# Side-chain preferences at an antibody interface with a STAS/SEC14 protein

The target is a STAS/SEC14 domain-containing protein from Bacteroidota, or possibly one domain of it.

Target sequence: MDRYKILWKNEHIGRLTKIIPDMSYLEGTWEPNSTDLAQKFTDLISNFDTKSVMLNPIKGIRAILEDQNSYQTHISVISLGVNNELLVKKIIEESAIEWLLKNVPEE

Its site comprises a strand-and-loop stretch from Lys18 to Gly28, a neighbouring strand bearing Glu85 and Leu87, and a helix presenting Met54 and Leu55. The binder is an antibody Fv, numbered sequentially along each chain.

Starting Fv: VH: QVQLQQSDAELVKPGASVKISCKASGYTINPYPMHWAKQKPEQGLEWIGYIIPLVGITKYNEKFKGKATLTADKSSSTAYMQLNSLTSEDSAVYFCKRPRANHWGQGTTLTVSS VL: DIQMTQSPASLSVSVGETVTITCRASENDGFKLAWYQQKQGKSPQLLVYAASNLFDGVPSRFSGSGSGTQYSLKINSLQSEDFGSYYCQHSSDDYSTFGGGTRLEIK

Modelled complex:
Amino acid sequence: MDRYKILWKNEHIGRLTKIIPDMSYLEGTWEPNSTDLAQKFTDLISNFDTKSVMLNPIKGIRAILEDQNSYQTHISVISLGVNNELLVKKIIEESAIEWLLKNVPEE
Amino acid sequence: QVQLQQSDAELVKPGASVKISCKASGYTINPYPMHWAKQKPEQGLEWIGYIIPLVGITKYNEKFKGKATLTADKSSSTAYMQLNSLTSEDSAVYFCKRPRANHWGQGTTLTVSS
Amino acid sequence: DIQMTQSPASLSVSVGETVTITCRASENDGFKLAWYQQKQGKSPQLLVYAASNLFDGVPSRFSGSGSGTQYSLKINSLQSEDFGSYYCQHSSDDYSTFGGGTRLEIK
């Protein structure tokens, strides 16, 4: 089963498992690590306005998704649903990535 | 357990419009893309597009722009596809689907006949 | 747009045989590929996602492989319930295309 690491604030805070890609979206099961930082991330993604983030993903809760080959993709968290179902959107545009690296630290 | 229930088969005349529904139960449809596909008898599948019901964002296969219009009603957990200016080439089975749950609707057969 | 070539278009085989169905994309762009089974009169059902991950509940005689422009679905030790049609679906972030399908007939 493919597993993707979630990195936030430069730390591995959990995994996204049972991933089914859907174009620029990814959906999987959120499996947090037992660290305080992982708990902070989990709390943050449980309590935000999904509608606002869906309309403007760059302003959402951002992280890095790392595959088994260490390839990293910038993502924005869209929704954490029942049974820890996590929906994320890949941030693919180079201009958006450059803006993120310059202007908005990882939350 | 997610279920996608589509509206009943339709028999319509050329030039008409039709609106096919896809009602979800067992989950909230709002943030998840809902896809639509077309299958003519004994032919392959064609992707039509998707809608994100929470915000109304749509993406269309260019072939279906102007033919199909995707909408959703968040309060009833229902997605809709309207097909306009129907011709016999639009006769097909139409499916809605949600990718992660491997949930396809049961299909809606559209027959366009004079 | 990416063209998908699925082969063979049809195949007649006996129970117990091993079959391989292929899909080729016209360009190598790193797309993710899914495989579906459709029995007559039914909706398609997901077999494989992200090229090689078996969907929950799918028998282990099914396997997916490939990357880049070429992907395969393999069915080991074919069973009578495996007849039907098979489709690949290749998705980019902006567009999705199904292969032309393979009709698998049991002798």

All structures and changes in binding described here are computed, and none has been checked by experiment. Each mutant is built on and compared with the baseline, the best design so far.

## Around target Asp22 and Met23

With heavy-chain Pro99Ala and Asn102Ser, affinity will probably increase greatly. Alanine lies against target Asp22 as proline did, and position 102 has no lasting contact in either form. The contacts do not explain the gain, and neither replacement can be credited alone. Both enter the baseline.

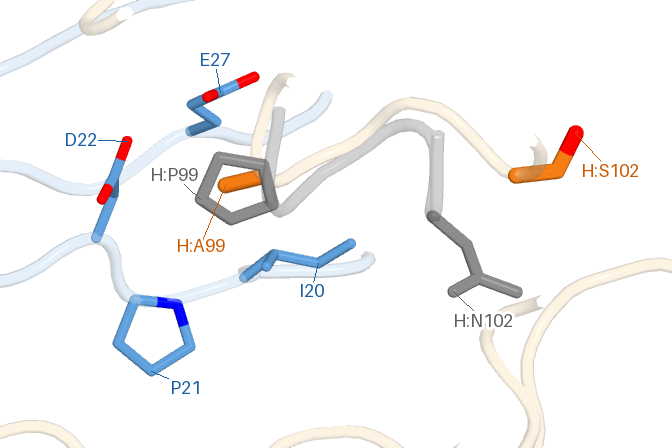
Heavy-chain Pro99Ala and Asn102Ser with target Asp22 and Glu27, showing old side chains in gray, new ones in orange and target residues in blue. Dashes in these pictures mark polar contacts in a single prediction; the discussion ignores those that don't recur across predictions.

In silico, heavy-chain Tyr50Phe with light-chain Asn53Pro should lower affinity. Phenylalanine still meets target Met23, but proline only grazes target Asp2, where asparagine rested. Either that loosening or the missing tyrosine hydroxyl could be responsible.

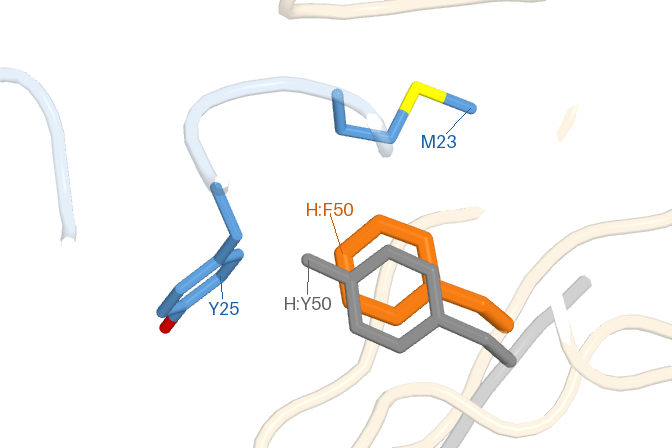
Heavy-chain Tyr50Phe with target Met23 and Tyr25.

Modelled in complex, the mutant carrying heavy-chain Tyr32Arg and light-chain Asp93Gln is seemingly a weaker binder. Arginine pairs with target Glu27 but gives up tyrosine's contacts with target Glu85 and Leu87, while heavy-chain Arg98 loses its own Glu27 salt bridge. Neutral glutamine also forfeits the bridge to target Lys90.

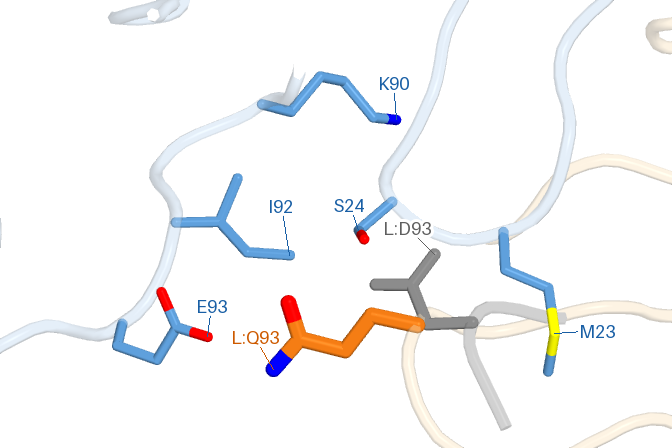
Light-chain Asp93Gln with target Ser24, Lys90 and Ile92.

The binder with heavy-chain His35Asn and light-chain Asp94Val is predicted to underperform the baseline by far. Histidine hydrogen-bonds to target Asp22 and touches Met23, whereas the shorter asparagine holds neither. Valine finds target Leu55, but light-chain Phe31 leaves target Tyr4 and Pro21, suggesting a shifted binder.

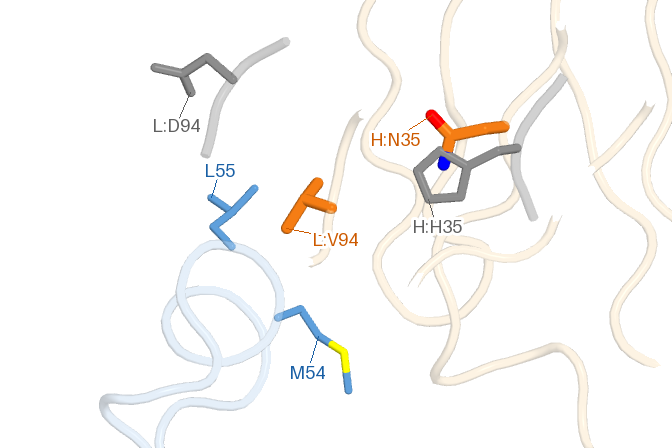
Heavy-chain His35Asn and light-chain Asp94Val with target Met54 and Leu55, the old binder superimposed on the new pose.

Light-chain Ser91Thr leaves predicted binding about as it is. Threonine, with its extra methyl group, sits more fully against target Met23, which light-chain Asp93 now also touches. The added contact brings no evident benefit, and serine is retained.

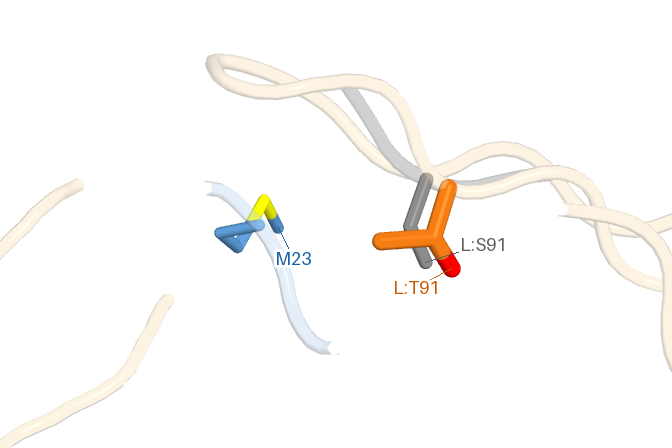
Light-chain Ser91Thr with target Met23.

## The target's strands and the edges of the site

With heavy-chain Pro31Asp, affinity will probably decrease. Aspartate gains a hydrogen bond to target Ser79 but loses proline's contacts with target Thr50 and Leu87. This partly nonpolar patch may suit a compact ring better than a charge.

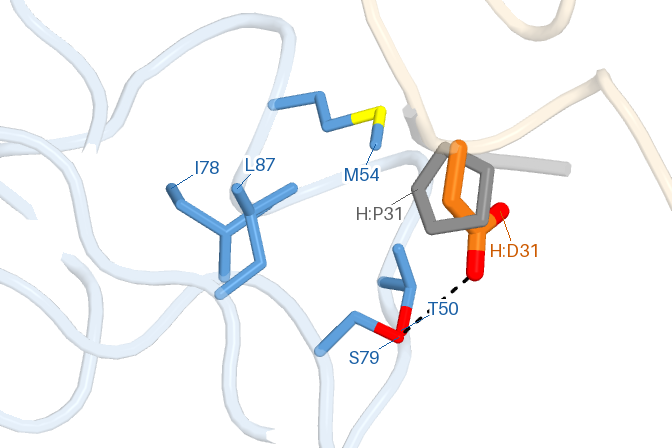
Heavy-chain Pro31Asp with target Thr50, Met54, Ser79 and Leu87.

In silico, heavy-chain Arg100Leu should lower affinity sharply. Leucine keeps contact with target Glu27 but loses the salt bridge to Glu85, the hydrogen bond to the Lys18 backbone and the packing against Ile20. Arginine's reach and positive charge appear well matched to this acidic patch.

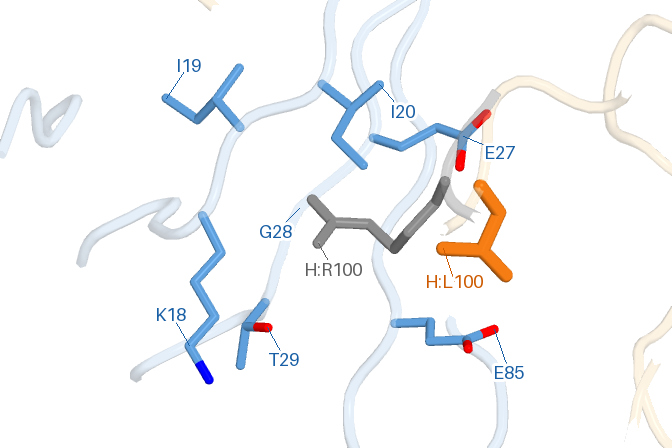
Heavy-chain Arg100Leu with target Lys18, Ile20, Glu27 and Glu85.

As modelled, the light-chain Asn53Arg mutant is seemingly no different as a binder. It adds a salt bridge to target Asp2, perhaps too exposed to water to contribute much, and is not carried forward.

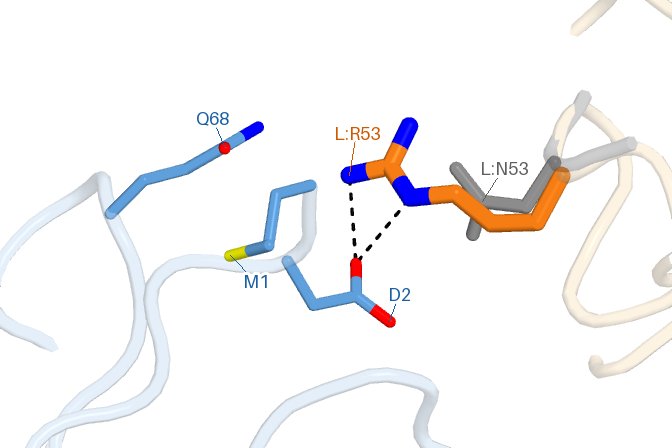
Light-chain Asn53Arg with target Asp2.

The binder with heavy-chain Ile52Arg and light-chain Ser92Thr is expected to fall far short of the baseline. Arginine still meets target Tyr25 and Met54, and threonine, like serine, only brushes target Met23. However, heavy-chain Pro31 and Pro33 lose contacts, so a long, charged side chain may unsettle this hydrophobic cluster.

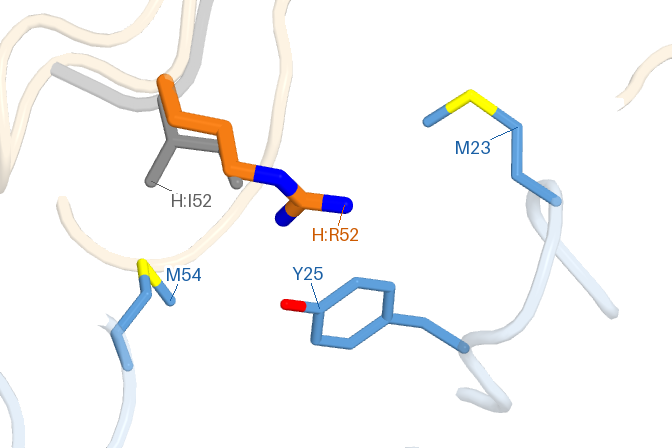
Heavy-chain Ile52Arg with target Tyr25 and Met54.

Heavy-chain Tyr50Phe with Arg100Trp greatly weakens predicted binding. The complex cannot be placed reliably, so its contacts are unknown. Tryptophan cannot supply arginine's salt bridge, which fits the leucine result, although the effects of the two replacements are not separated.

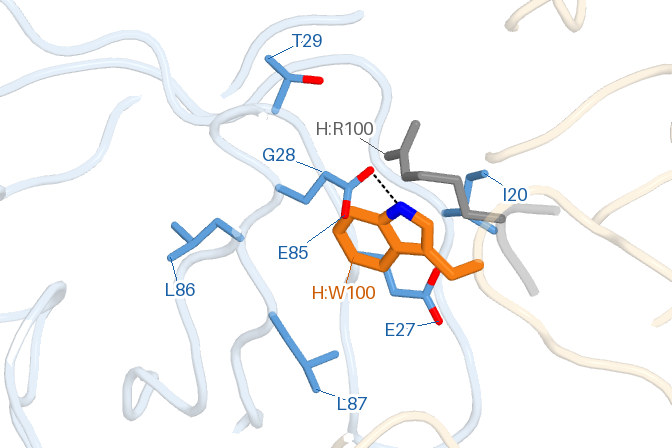
Heavy-chain Arg100Trp with target Ile20, Glu27 and Glu85.

## Target Lys90 and the stretch from Lys18 to Tyr25

With light-chain Lys32Arg, affinity will probably increase. Both side chains place a positive charge near target Lys90, so the contacts offer no explanation, though arginine's more dispersed charge might be better tolerated. The replacement joins the baseline.

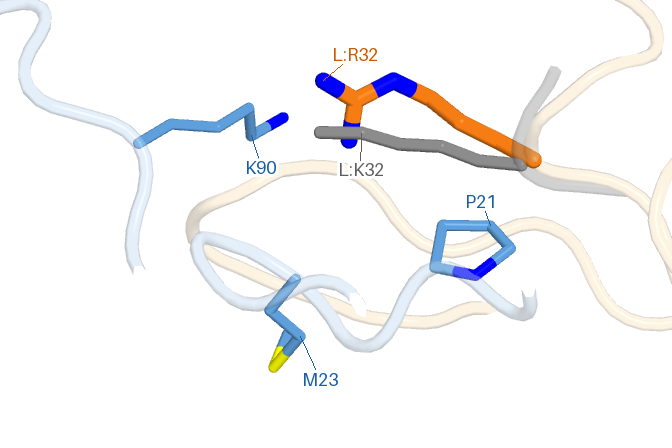
Light-chain Lys32Arg with target Pro21, Met23 and Lys90.

In silico, heavy-chain Pro33Met with Leu54Ile should lower affinity. Both positions keep their partners, with methionine adding target Met23 and isoleucine adding target Met54. The cost is not apparent from these contacts and may lie in losing proline's rigidity.

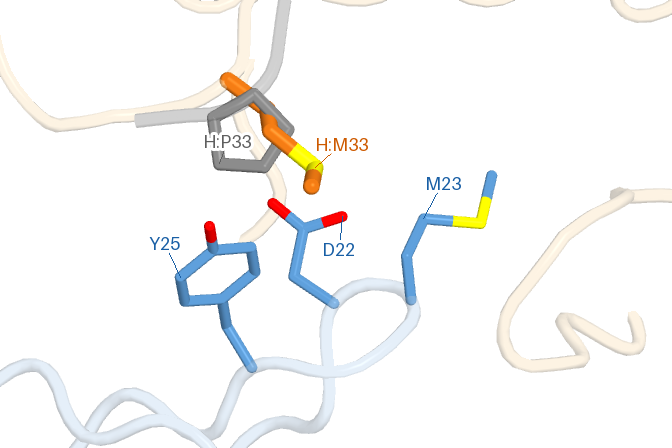
Heavy-chain Pro33Met with target Asp22, Met23 and Tyr25.

The modelled mutant with heavy-chain Tyr50Leu and light-chain Ala50Leu appears to bind more weakly. The heavy-chain leucine keeps target Met23, and the light-chain leucine reaches target Pro21. Meanwhile heavy-chain Pro33 and His35 lose packing against target Tyr25 and Met23 respectively, suggesting a poorer central fit.

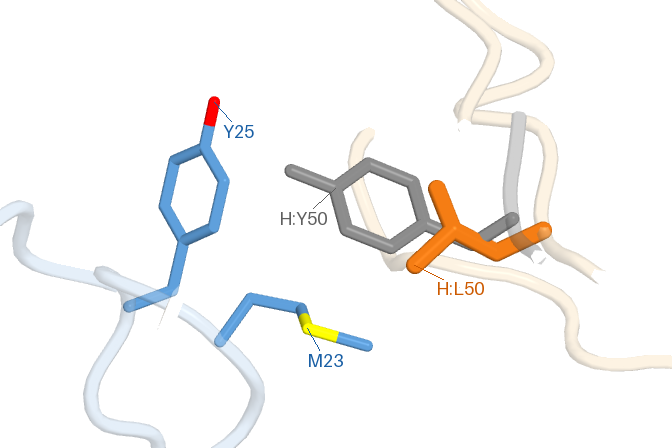
Heavy-chain Tyr50Leu with target Met23 and Tyr25.

The binder with heavy-chain Pro31Trp and light-chain Tyr49Trp is predicted to trail the baseline by a wide margin. Proline had rested against target Met54, Ser79 and Leu87, and tyrosine along target Lys18 to Ile20. No trustworthy arrangement emerges for the mutant, so crowding by the larger rings is only a conjecture.

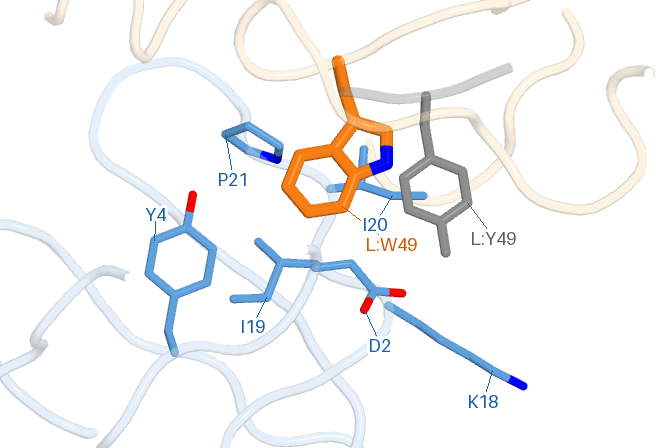
Light-chain Tyr49Trp with target Lys18, Ile19 and Ile20.

Heavy-chain Tyr50His with light-chain Asp93Ala severely weakens computed binding. Histidine remains against target Met23 but is smaller and more polar than tyrosine. Alanine loses the salt bridge to target Lys90 and scarcely reaches Ser24. Either change could contribute.

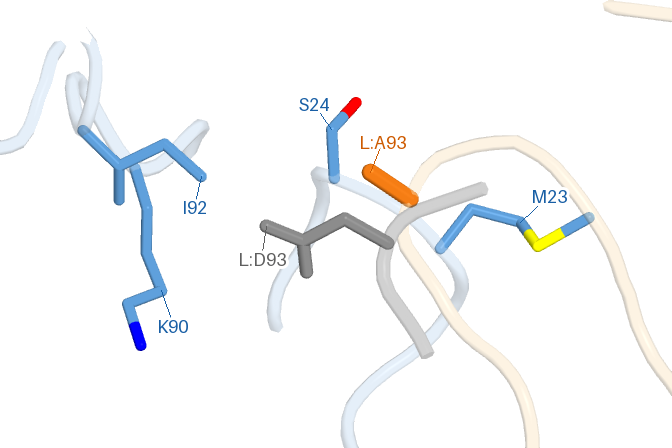
Light-chain Asp93Ala with target Ser24 and Lys90.

With light-chain Phe31Tyr and Asp93Glu, affinity will probably decrease. Glutamate preserves the bridge to target Lys90 and adds a hydrogen bond to the Ser24 backbone. Tyrosine keeps target Pro21 but loses Tyr4, Ile19 and Leu26, perhaps because its hydroxyl fits that nonpolar patch poorly.

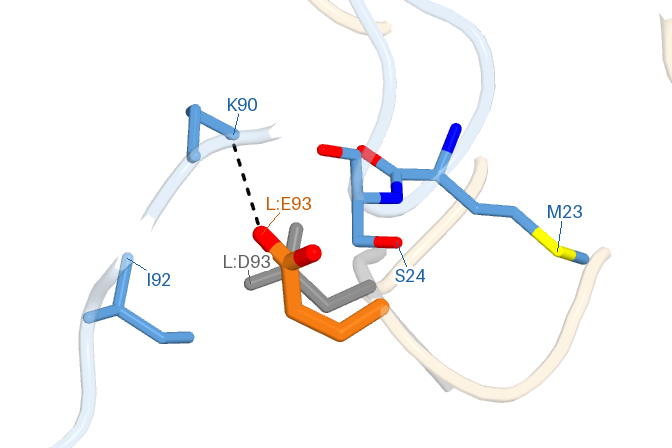
Light-chain Asp93Glu with target Ser24, Lys90 and Ile92.

## The target helix and heavy-chain CDR2

In silico, heavy-chain Ile52Val with light-chain Asn53Thr should lower affinity. Valine, one carbon smaller, retains target Met54 but no longer reaches Tyr25, while threonine makes only glancing contact with target Asp2. Reduced packing at either position is a plausible cause.

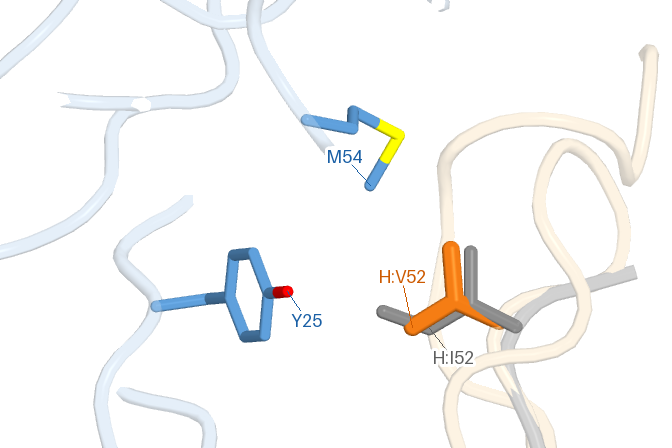
Heavy-chain Ile52Val with target Tyr25 and Met54.

Modelled with the target, the mutant combining heavy-chain Val55Ile and light-chain Phe55Ala is seemingly a weaker binder. Isoleucine keeps target Met54 and Leu55 but loses Lys51, and alanine cannot cover target Ile20 as the phenyl ring did. Both losses may matter.

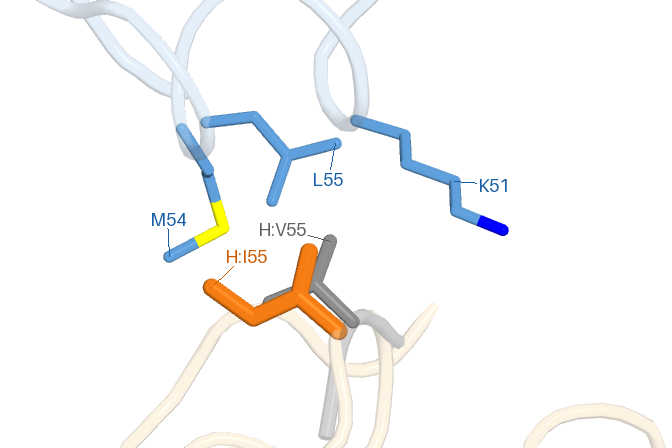
Heavy-chain Val55Ile with target Lys51, Met54 and Leu55.

## The interface as a whole

The best design carries heavy-chain Pro99Ala and Asn102Ser with light-chain Lys32Arg. It is predicted to bind far better than the starting Fv, and its interface is modelled with confidence.

Final Fv: VH: QVQLQQSDAELVKPGASVKISCKASGYTINPYPMHWAKQKPEQGLEWIGYIIPLVGITKYNEKFKGKATLTADKSSSTAYMQLNSLTSEDSAVYFCKRARASHWGQGTTLTVSS VL: DIQMTQSPASLSVSVGETVTITCRASENDGFRLAWYQQKQGKSPQLLVYAASNLFDGVPSRFSGSGSGTQYSLKINSLQSEDFGSYYCQHSSDDYSTFGGGTRLEIK

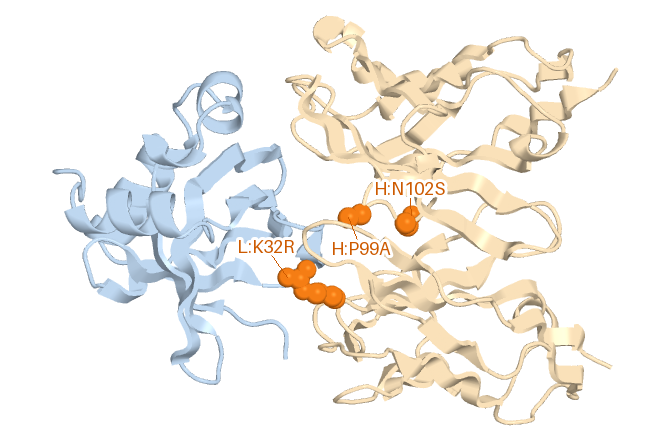
The final complex, with the target pale blue, the binder pale orange and the replaced side chains as orange spheres.

The predictions favor a binder that answers the target's charged residues. Heavy-chain Arg100, facing target Glu27 and Glu85 alongside heavy-chain Arg98, has the clearest support. Paired replacements also point to heavy-chain His35 as a hydrogen-bond partner for target Asp22, and to light-chain Asp93 opposite target Lys90. Heavy-chain Ala99 with Ser102, and light-chain Arg32, are preferred without gaining new contacts.

Around these polar groups, the models favor closely fitted nonpolar side chains. In the heavy chain these are prolines at 31 and 33, Tyr50 against target Met23, and Ile52 and Val55 against the helix. In the light chain, aromatic Phe31, Tyr49 and Phe55 cover target Ile19 to Pro21. Most of these preferences rest on double mutants and remain tentative. The changes to avoid are those that remove the central polar partners, put charge or much greater bulk into the hydrophobic patches, or trim the side chains covering them. An added contact is not in itself a sign of higher predicted affinity.